Q: The target is the chemotaxis protein CheW from Bacillaceae: MESKKLVIFESSKEEYGISVEHVISIEKLSALTVLPEMPAYLKGVMKVRNELIPVLDTKRILFSDNLTVTDKTRLIVVQTSSISAGLLVEDAKEILDVQPEAMQELSMLAQHSTPYIKAMVNLESRLIAVLDPYTLIMNLANITEIEEAVEKHKATN

The starting design is an 89-residue minibinder: QRHRRSFRENIVEFLKLIKRFRQLMAELRAVLRRLRRLERRRNENDDDDDDDDEEERRALRNELIVLRFLARQSLRKIIRHLKRIFRFR

The two are predicted to dock like this:
């Protein structure tokens, strides 16, 4: 049975995972272009391999609290079926192999409450929430406005 | 369109988070009640015929772990919004 590889990141002392199948790259934060009058979770846009992507504050999304940038801060660049985006996280240095049996799906009620959490991984000393980046990003308030702002910025530059 | 959070928006989000937290706690209590019933049956009966009950106990214990995690996440958001409501300036 084939293991699943997860990029592990920490936010507010909790562990989260994103399947590597969604991850384009993990990068250091570079110069951001800040867009005016955007939601607080949008840090700005950044050019990655000649593509302009929105940079999203994952701590703000998950905890309503702004991420403080340090030398450990990383950008997890994800590709979903509709957009590419960068998830800005406090630290992301581990790729973990997880057996499918360790991945527990959420109950219907729990899933309804947190649709962006696809599963939980419960290891002896670790509890990891596996995120669905498509659901996380597409359920953000005003995501359509962000998509429009990014496309408008591309057209003028 | 501006989406900066105002005082009213923090109150609305706080109330949504409270509703969600109460739903999570209700589910957690239901799981605990089910576990207690299964433990009573195990204590009253011989364990030699309870493979389905053991599987259910395992599933409920795993669900309890998940619900505690989600409740913790919800509570942290609640506290953050509460700080904004009473210390925002």
């Amino acid at each position: 049975m084939e293991s699943k590889k997860l990029v592990i990141f920490e936010s507010s002392k909790e562990e989260y995972g994103i399947s590597v199948e969604h991850v384009i790259s993990i990068e250091k934060l570079s110069a951001l272009t800040v867009l005016p009058e955007m939601p607080a979770y949008l840090k700005g846009v950044m050019k990655v391999r000649n593509e302009l992507i929105p940079v999203l504050d994952t701590k703000r999304i998950l905890f309503s609290d702004n991420l403080t940038v340090t030398d450990k801060t990383r950008l997890i660049v994800v590709q979903t079926s509709s957009i590419s985006a960068g998830l800005l996280v406090e630290d992301a240095k581990e790729i973990l192999d997880v057996q499918p049996e360790a991945m527990q799906e959420l109950s219907m009620l729990a899933q309804h409450s947190t649709p962006y959490i696809k599963a939980m991984v419960n290891l002896e000393s670790r509890l990891i929430a596996v995120l669905d980046p498509y659901t996380l990003i597409m359920n953000l308030a005003n995501i359509t406005e962000i998509e429009e702002a990014v496309e408008k910025h591309k057209a003028t530059n | 369109q501006r989406h900066r959070r105002s005082f009213r928006e923090n109150i609305v989000e706080f109330l949504k988070l409270i509703k969600r937290f109460r739903q999570l706690m209700a589910e957690l209590r239901a799981v605990l009640r089910r576990l207690r019933r299964l433990e009573r049956r195990r204590n009253e009966n011989d364990d030699d015929d309870d493979d389905d009950d053991e599987e259910e106990r395992r599933a409920l214990r795993n669900e309890l772990i998940v619900l505690r995690f989600l409740a913790r996440q919800s509570l942290r958001k609640i506290i953050r919004h509460l700080k904004r409501i009473f210390r925002f300036r």

How does it sit?

A: The binder's second helix makes most of the contacts. Its F69 rests among the target's E14, Y16, M120, L127 and A129, while its R72, R76 and R80 pair with the target's acidic E14 and D65. The first helix reaches the target's L109 and S113. All structures and binding effects here are computed, and however plausible, none is measured.

Q: With this design as the baseline, what do Q1N, E63D and H81I do? Q1 has no steady contact; E63 and H81 hydrogen-bond to the target's S107 and S64, respectively.

A: They are predicted to weaken binding. D63 keeps its bond, but I81 can only pack against the target's S64, and that lost hydrogen bond may contribute.

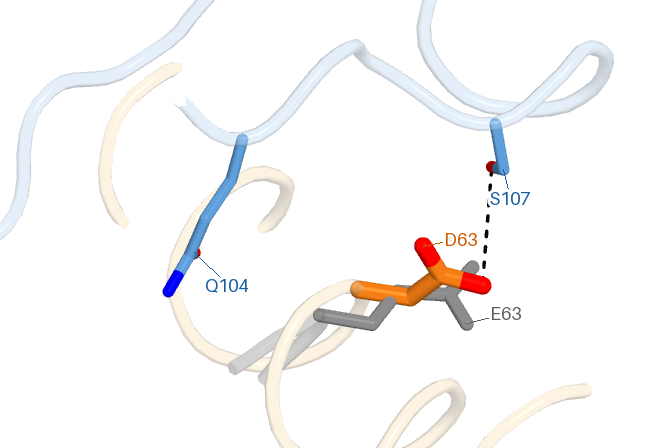
E63D beside the target's Q104 and S107, with the old side chain gray, the new one orange and target residues blue. These views use one predicted model apiece and draw its polar contacts as dashes; the text follows the consensus of the predictions, so the two can differ.

Q: What about R20F with E63R? R20 bonds to the backbone of the target's S113, and E63 to its S107.

A: The calculation disfavors the pair and finds no reliable pose. Phenylalanine cannot supply arginine's hydrogen bond, and E63R reverses a charge; either could matter.

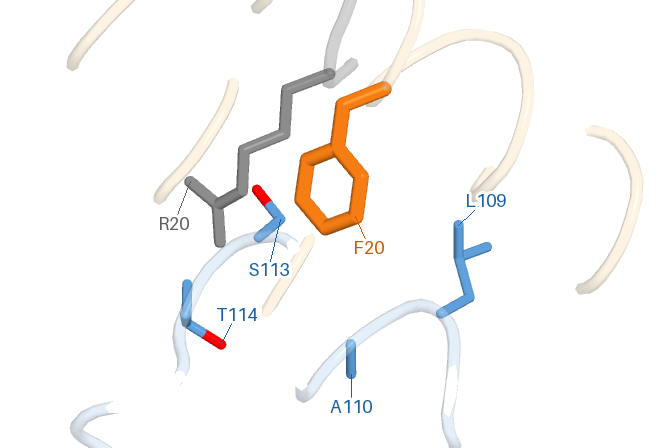
R20F near the target's L109, A110, S113 and T114.

Q: And E63R with R76Q? R76 touches the target's S12 and F63 and forms a salt bridge with its E14.

A: This is expected to hurt. The placement becomes uncertain, and since E63R recurs, the cost of neutralizing R76 is unclear.

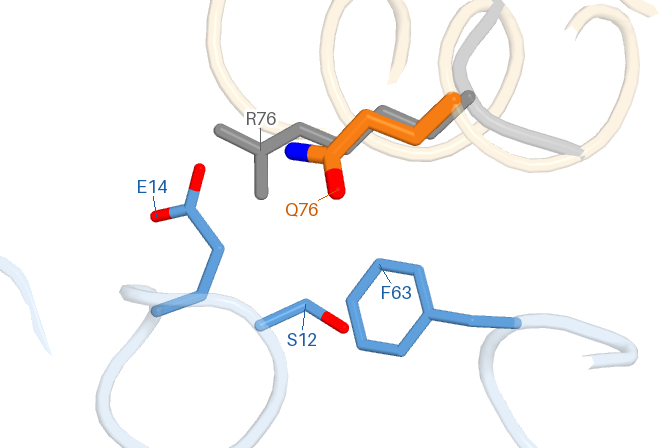
R76Q with the target's S12, E14 and F63.

Q: Suppose a variant carries A59Y, N62D and F69Y. A59 lacks steady contacts, N62 touches the target's Q104, and F69 occupies the patch around its M120.

A: Binding is predicted to diminish sharply, with no dependable pose. Tyrosine's hydroxyl may suit that largely nonpolar patch poorly, though it is not tested alone.

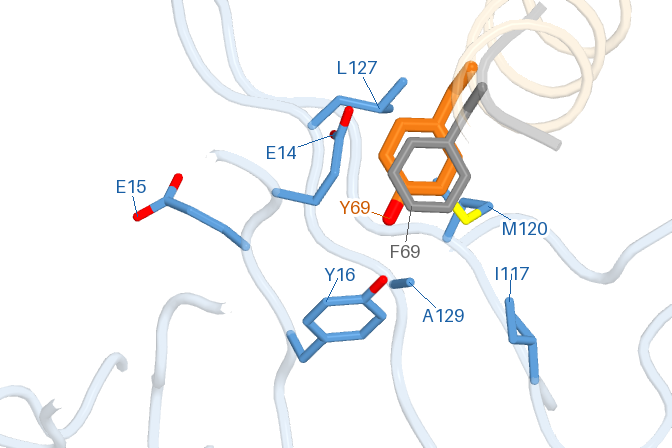
F69Y among the target's E14, Y16, M120 and L127.

Q: How about L24G, E63D and F69L? L24 grazes the target's S113, E63 bonds to its S107, and F69 covers its nonpolar patch.

A: The modelled interface deteriorates badly, leaving the binder's position unresolved. Glycine can destabilize a helix, and leucine offers less surface than the ring.

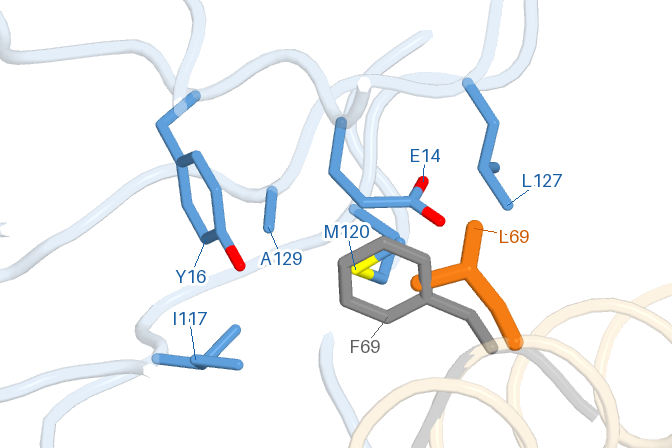
F69L near the target's Y16 and M120, with the variant overlaid on the earlier design's pose.

Q: What if F69T joins R76I, replacing that ring and an arginine paired with the target's E14?

A: Predicted binding is about unchanged. T69 touches only the target's M120, and I76 only its F63. New hydrogen bonds from the binder's Q23 and E27 to the target's S113, S107 and A110 may compensate. The baseline stays.

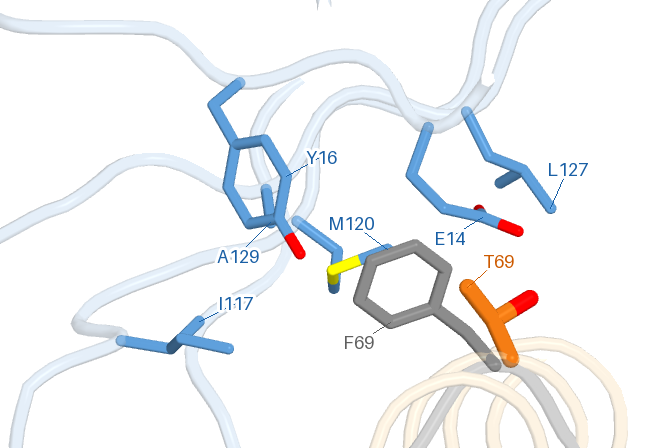
F69T among the target's Y16, M120, L127 and A129.

Q: Consider F69V, L70F and R72D. Beside the F69 patch, L70 touches the target's A110 and T114, and R72 pairs with its E14.

A: These are strongly disfavored by the calculation, and no clear pose emerges. Placing aspartate near the target's glutamate could turn attraction into repulsion.

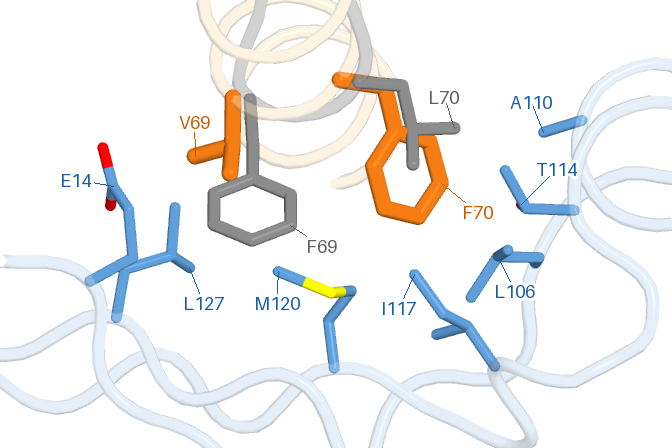
F69V and L70F near the target's A110, T114 and M120, with the variant superimposed on the earlier design's pose.

Q: What of E63L and Q73R? E63 bonds to the target's S107; Q73 bonds to its Y16 and touches its F63.

A: They are expected to hurt considerably. The docking is too uncertain to read, but arginine may be too long for a site between aromatic rings.

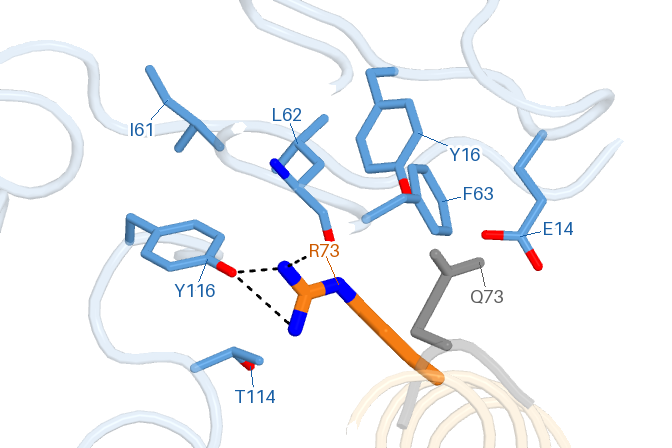
Q73R with the target's E14, Y16 and F63.

Q: And R80L with R84S? R80 pairs with the target's D65; R84 bonds to its S64 backbone but lies near its positive R60.

A: The calculation shows little difference, so neither is kept. L80 packs against the target's F63 and D65, while S84 loses contact. New packing and relief of repulsion may offset the lost polar bonds.

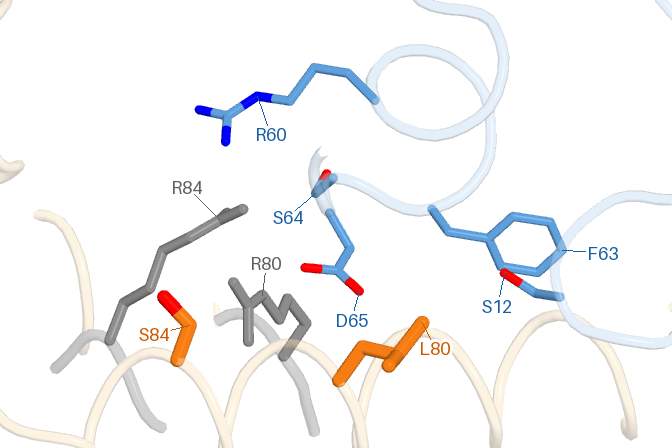
R80L and R84S near the target's R60, F63, S64 and D65.

Q: What happens with R72M and Q73E, at residues bonded to the target's E14 and Y16, respectively?

A: Binding is predicted to weaken greatly, without a trustworthy pose. Removing a positive charge and adding a negative one near the target's E14 is a plausible cause.

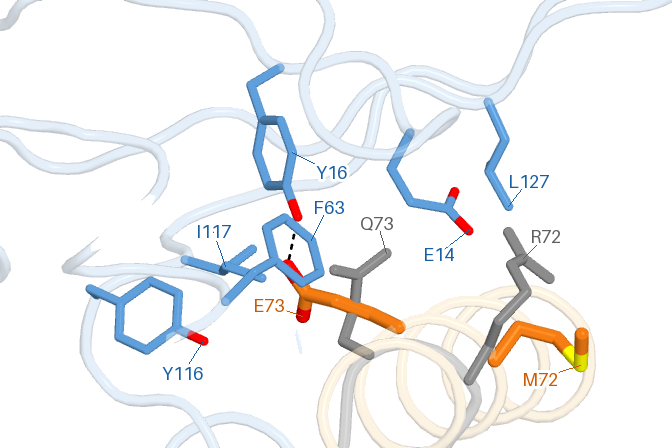
Q73E and R72M beside the target's E14, Y16 and F63.

Q: How do R2M, R76N and R80Y fare? R2 has no steady partner; R76 and R80 pair with the target's E14 and D65.

A: The modelled interface deteriorates severely, and no pose is convincing. Losing both salt bridges together may be costly, although other variants tolerate losing either.

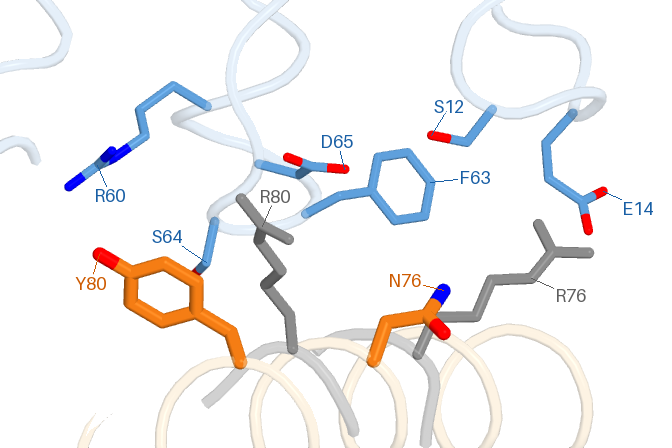
R80Y and R76N near the target's E14, F63 and D65.

Q: What about A59G and F69L, changing a residue without steady contacts and the ring against the target's M120?

A: The pair is heavily disfavored in the calculation, with the binding geometry unsettled. F69L again accompanies a helix glycine, so lost packing and a looser helix cannot be separated.

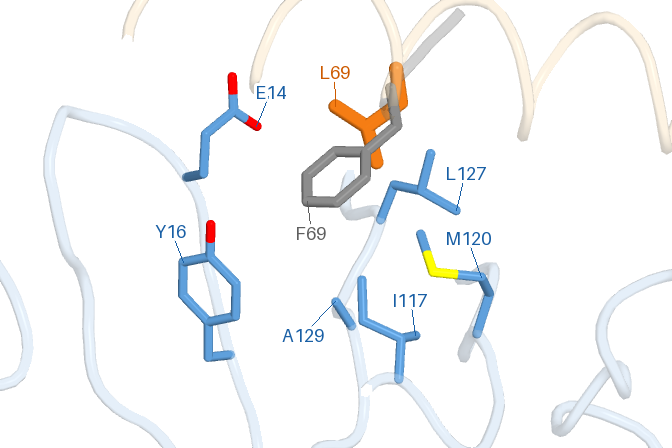
F69L among the target's Y16, M120, L127 and A129.

Q: Take H3R, R20D and I79E. Only R20 has a steady contact, with the target's S113.

A: They are expected neither to help nor to hurt, and are not kept. D20 loses contact, and E79 makes none. R3 reaches the target's M38, N142 and E145, perhaps balancing the loss.

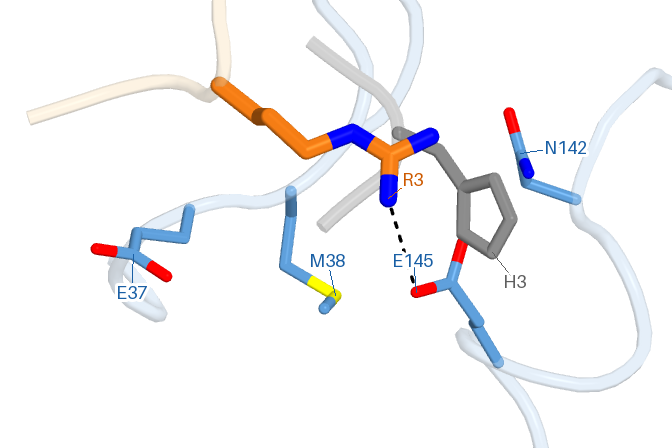
H3R near the target's M38, N142 and E145, with the old binder laid onto the new pose.

Q: And L24F with Q73T? L24 just brushes the target's S113, and Q73 contacts its Y16 and F63.

A: These are predicted to boost binding greatly, and the variant becomes the baseline. F24 packs against the target's L109 and S113; T73 gives up the hydrogen bond and rests against its E14 and F63. A larger nonpolar surface at 24 and a compact residue at 73 may fit better, but neither substitution is isolated.

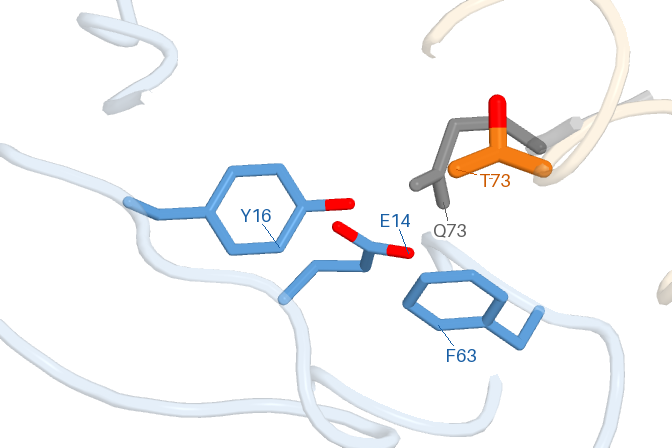
Q73T with the target's E14, Y16 and F63.

Q: From there, what do Q23N, R72H and R84L do? Q23 now touches the target's L109, R72 its E14, and R84 its S64.

A: A large loss of binding is predicted. N23 and H72 hardly reach their partners, and L84 has none. The shorter side chains probably sacrifice both reach and polar bonds.

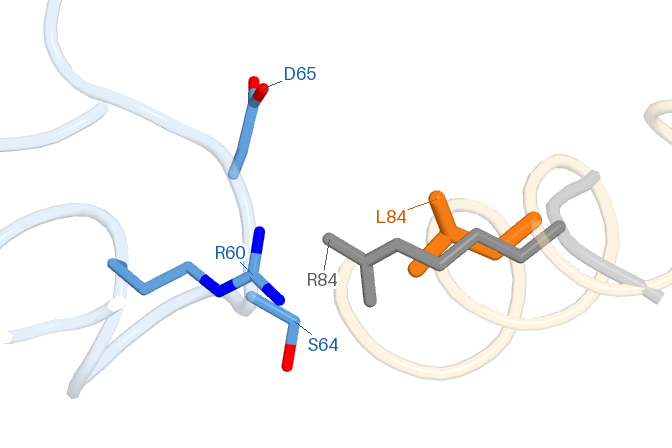
R84L near the target's R60, S64 and D65.

Q: What about F69W, R72N and R76N, replacing the ring near the target's M120 and both arginines paired with its E14?

A: They are expected to hurt badly, and the pose cannot be trusted. The target's E14 loses its positive partners, and tryptophan may crowd the patch.

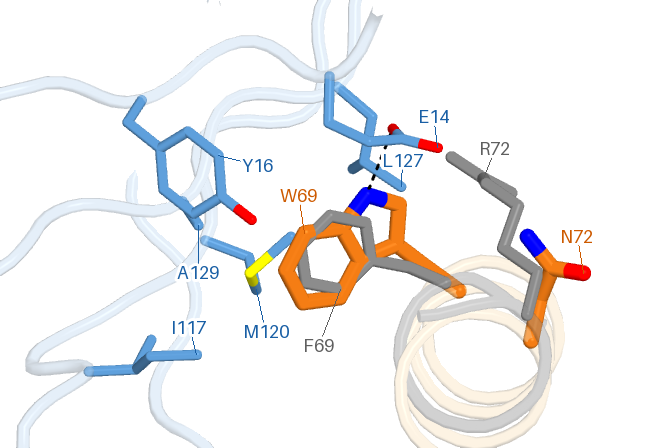
F69W and R72N near the target's E14, Y16 and M120.

Q: How about R20Q, L64S and R80N? R20 touches the target's S113, L64 has no steady contact, and R80 pairs with the target's D65.

A: The modelled interface improves, making this the baseline. Q20 bonds to the backbone of the target's S113, and N80 to that of its F63, while the binder's S64 remains without contacts. Neutral amides seem to suit these backbone groups, though the substitutions share the credit.

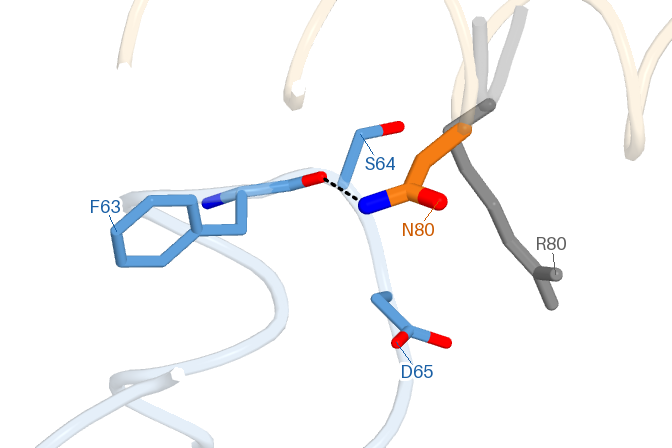
R80N beside the target's F63, S64 and D65.

Q: And I11V, Q20D and N62S? I11 lacks steady contacts, Q20 bonds to the target's S113, and N62 skims its Q104 and N122.

A: Predicted binding holds about level, so the baseline stands. D20 bonds to the target's S113 and S62 to its Q104, while V11 makes no contact. An added hydrogen bond need not help, perhaps because water offers similar ones.

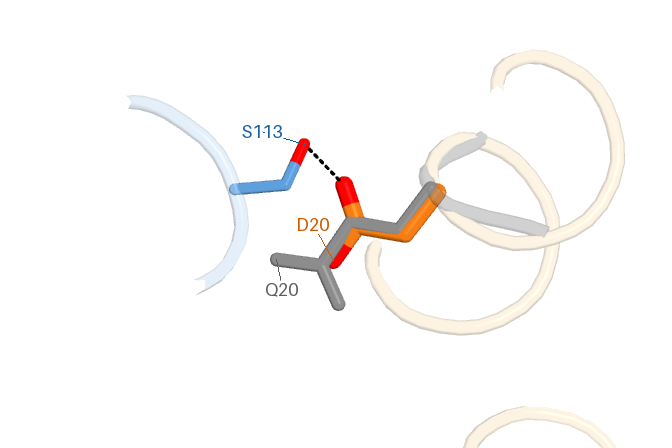
Q20D beside the target's S113.

Q: Which design comes out best?

A: The one carrying R20Q, L24F, L64S, Q73T and R80N, predicted to bind far more strongly than the start, with a confidently modelled interface: QRHRRSFRENIVEFLKLIKQFRQFMAELRAVLRRLRRLERRRNENDDDDDDDDEEERRALRNESIVLRFLARTSLRKIINHLKRIFRFR

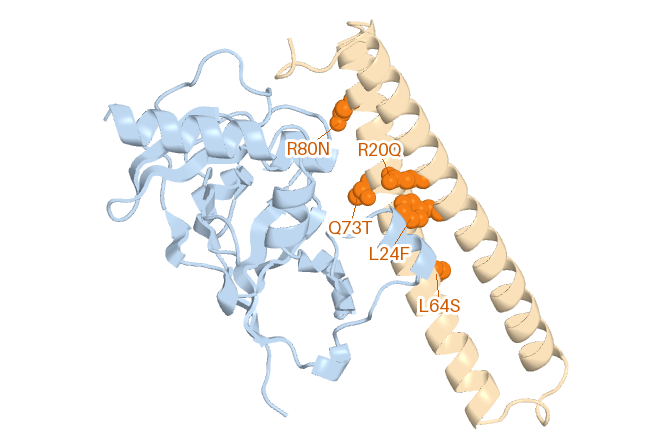
The final complex, with the target pale blue, the binder pale orange and side chains that differ from the start as orange spheres.

Q: What does this target want from a binder?

A: The predictions favor phenylalanine at binder position 69 over the target's Y16, M120, L127 and A129, supported by the binder's nonpolar I65 and V66. They favor arginines at 72 and 76 facing the target's E14, and compact threonine at 73. Phenylalanine at 24 suits the target's A110, S113 and T114, while amides at 20 and 80, with K77 and R84, supply hydrogen bonds to its backbone.

They argue against replacing R72, charging position 73 or putting glycine in the helices. Variants replacing the binder's E63 are also disfavored, as are those replacing F69, apart from F69T with R76I. Because substitutions always come in groups, these preferences remain inferences.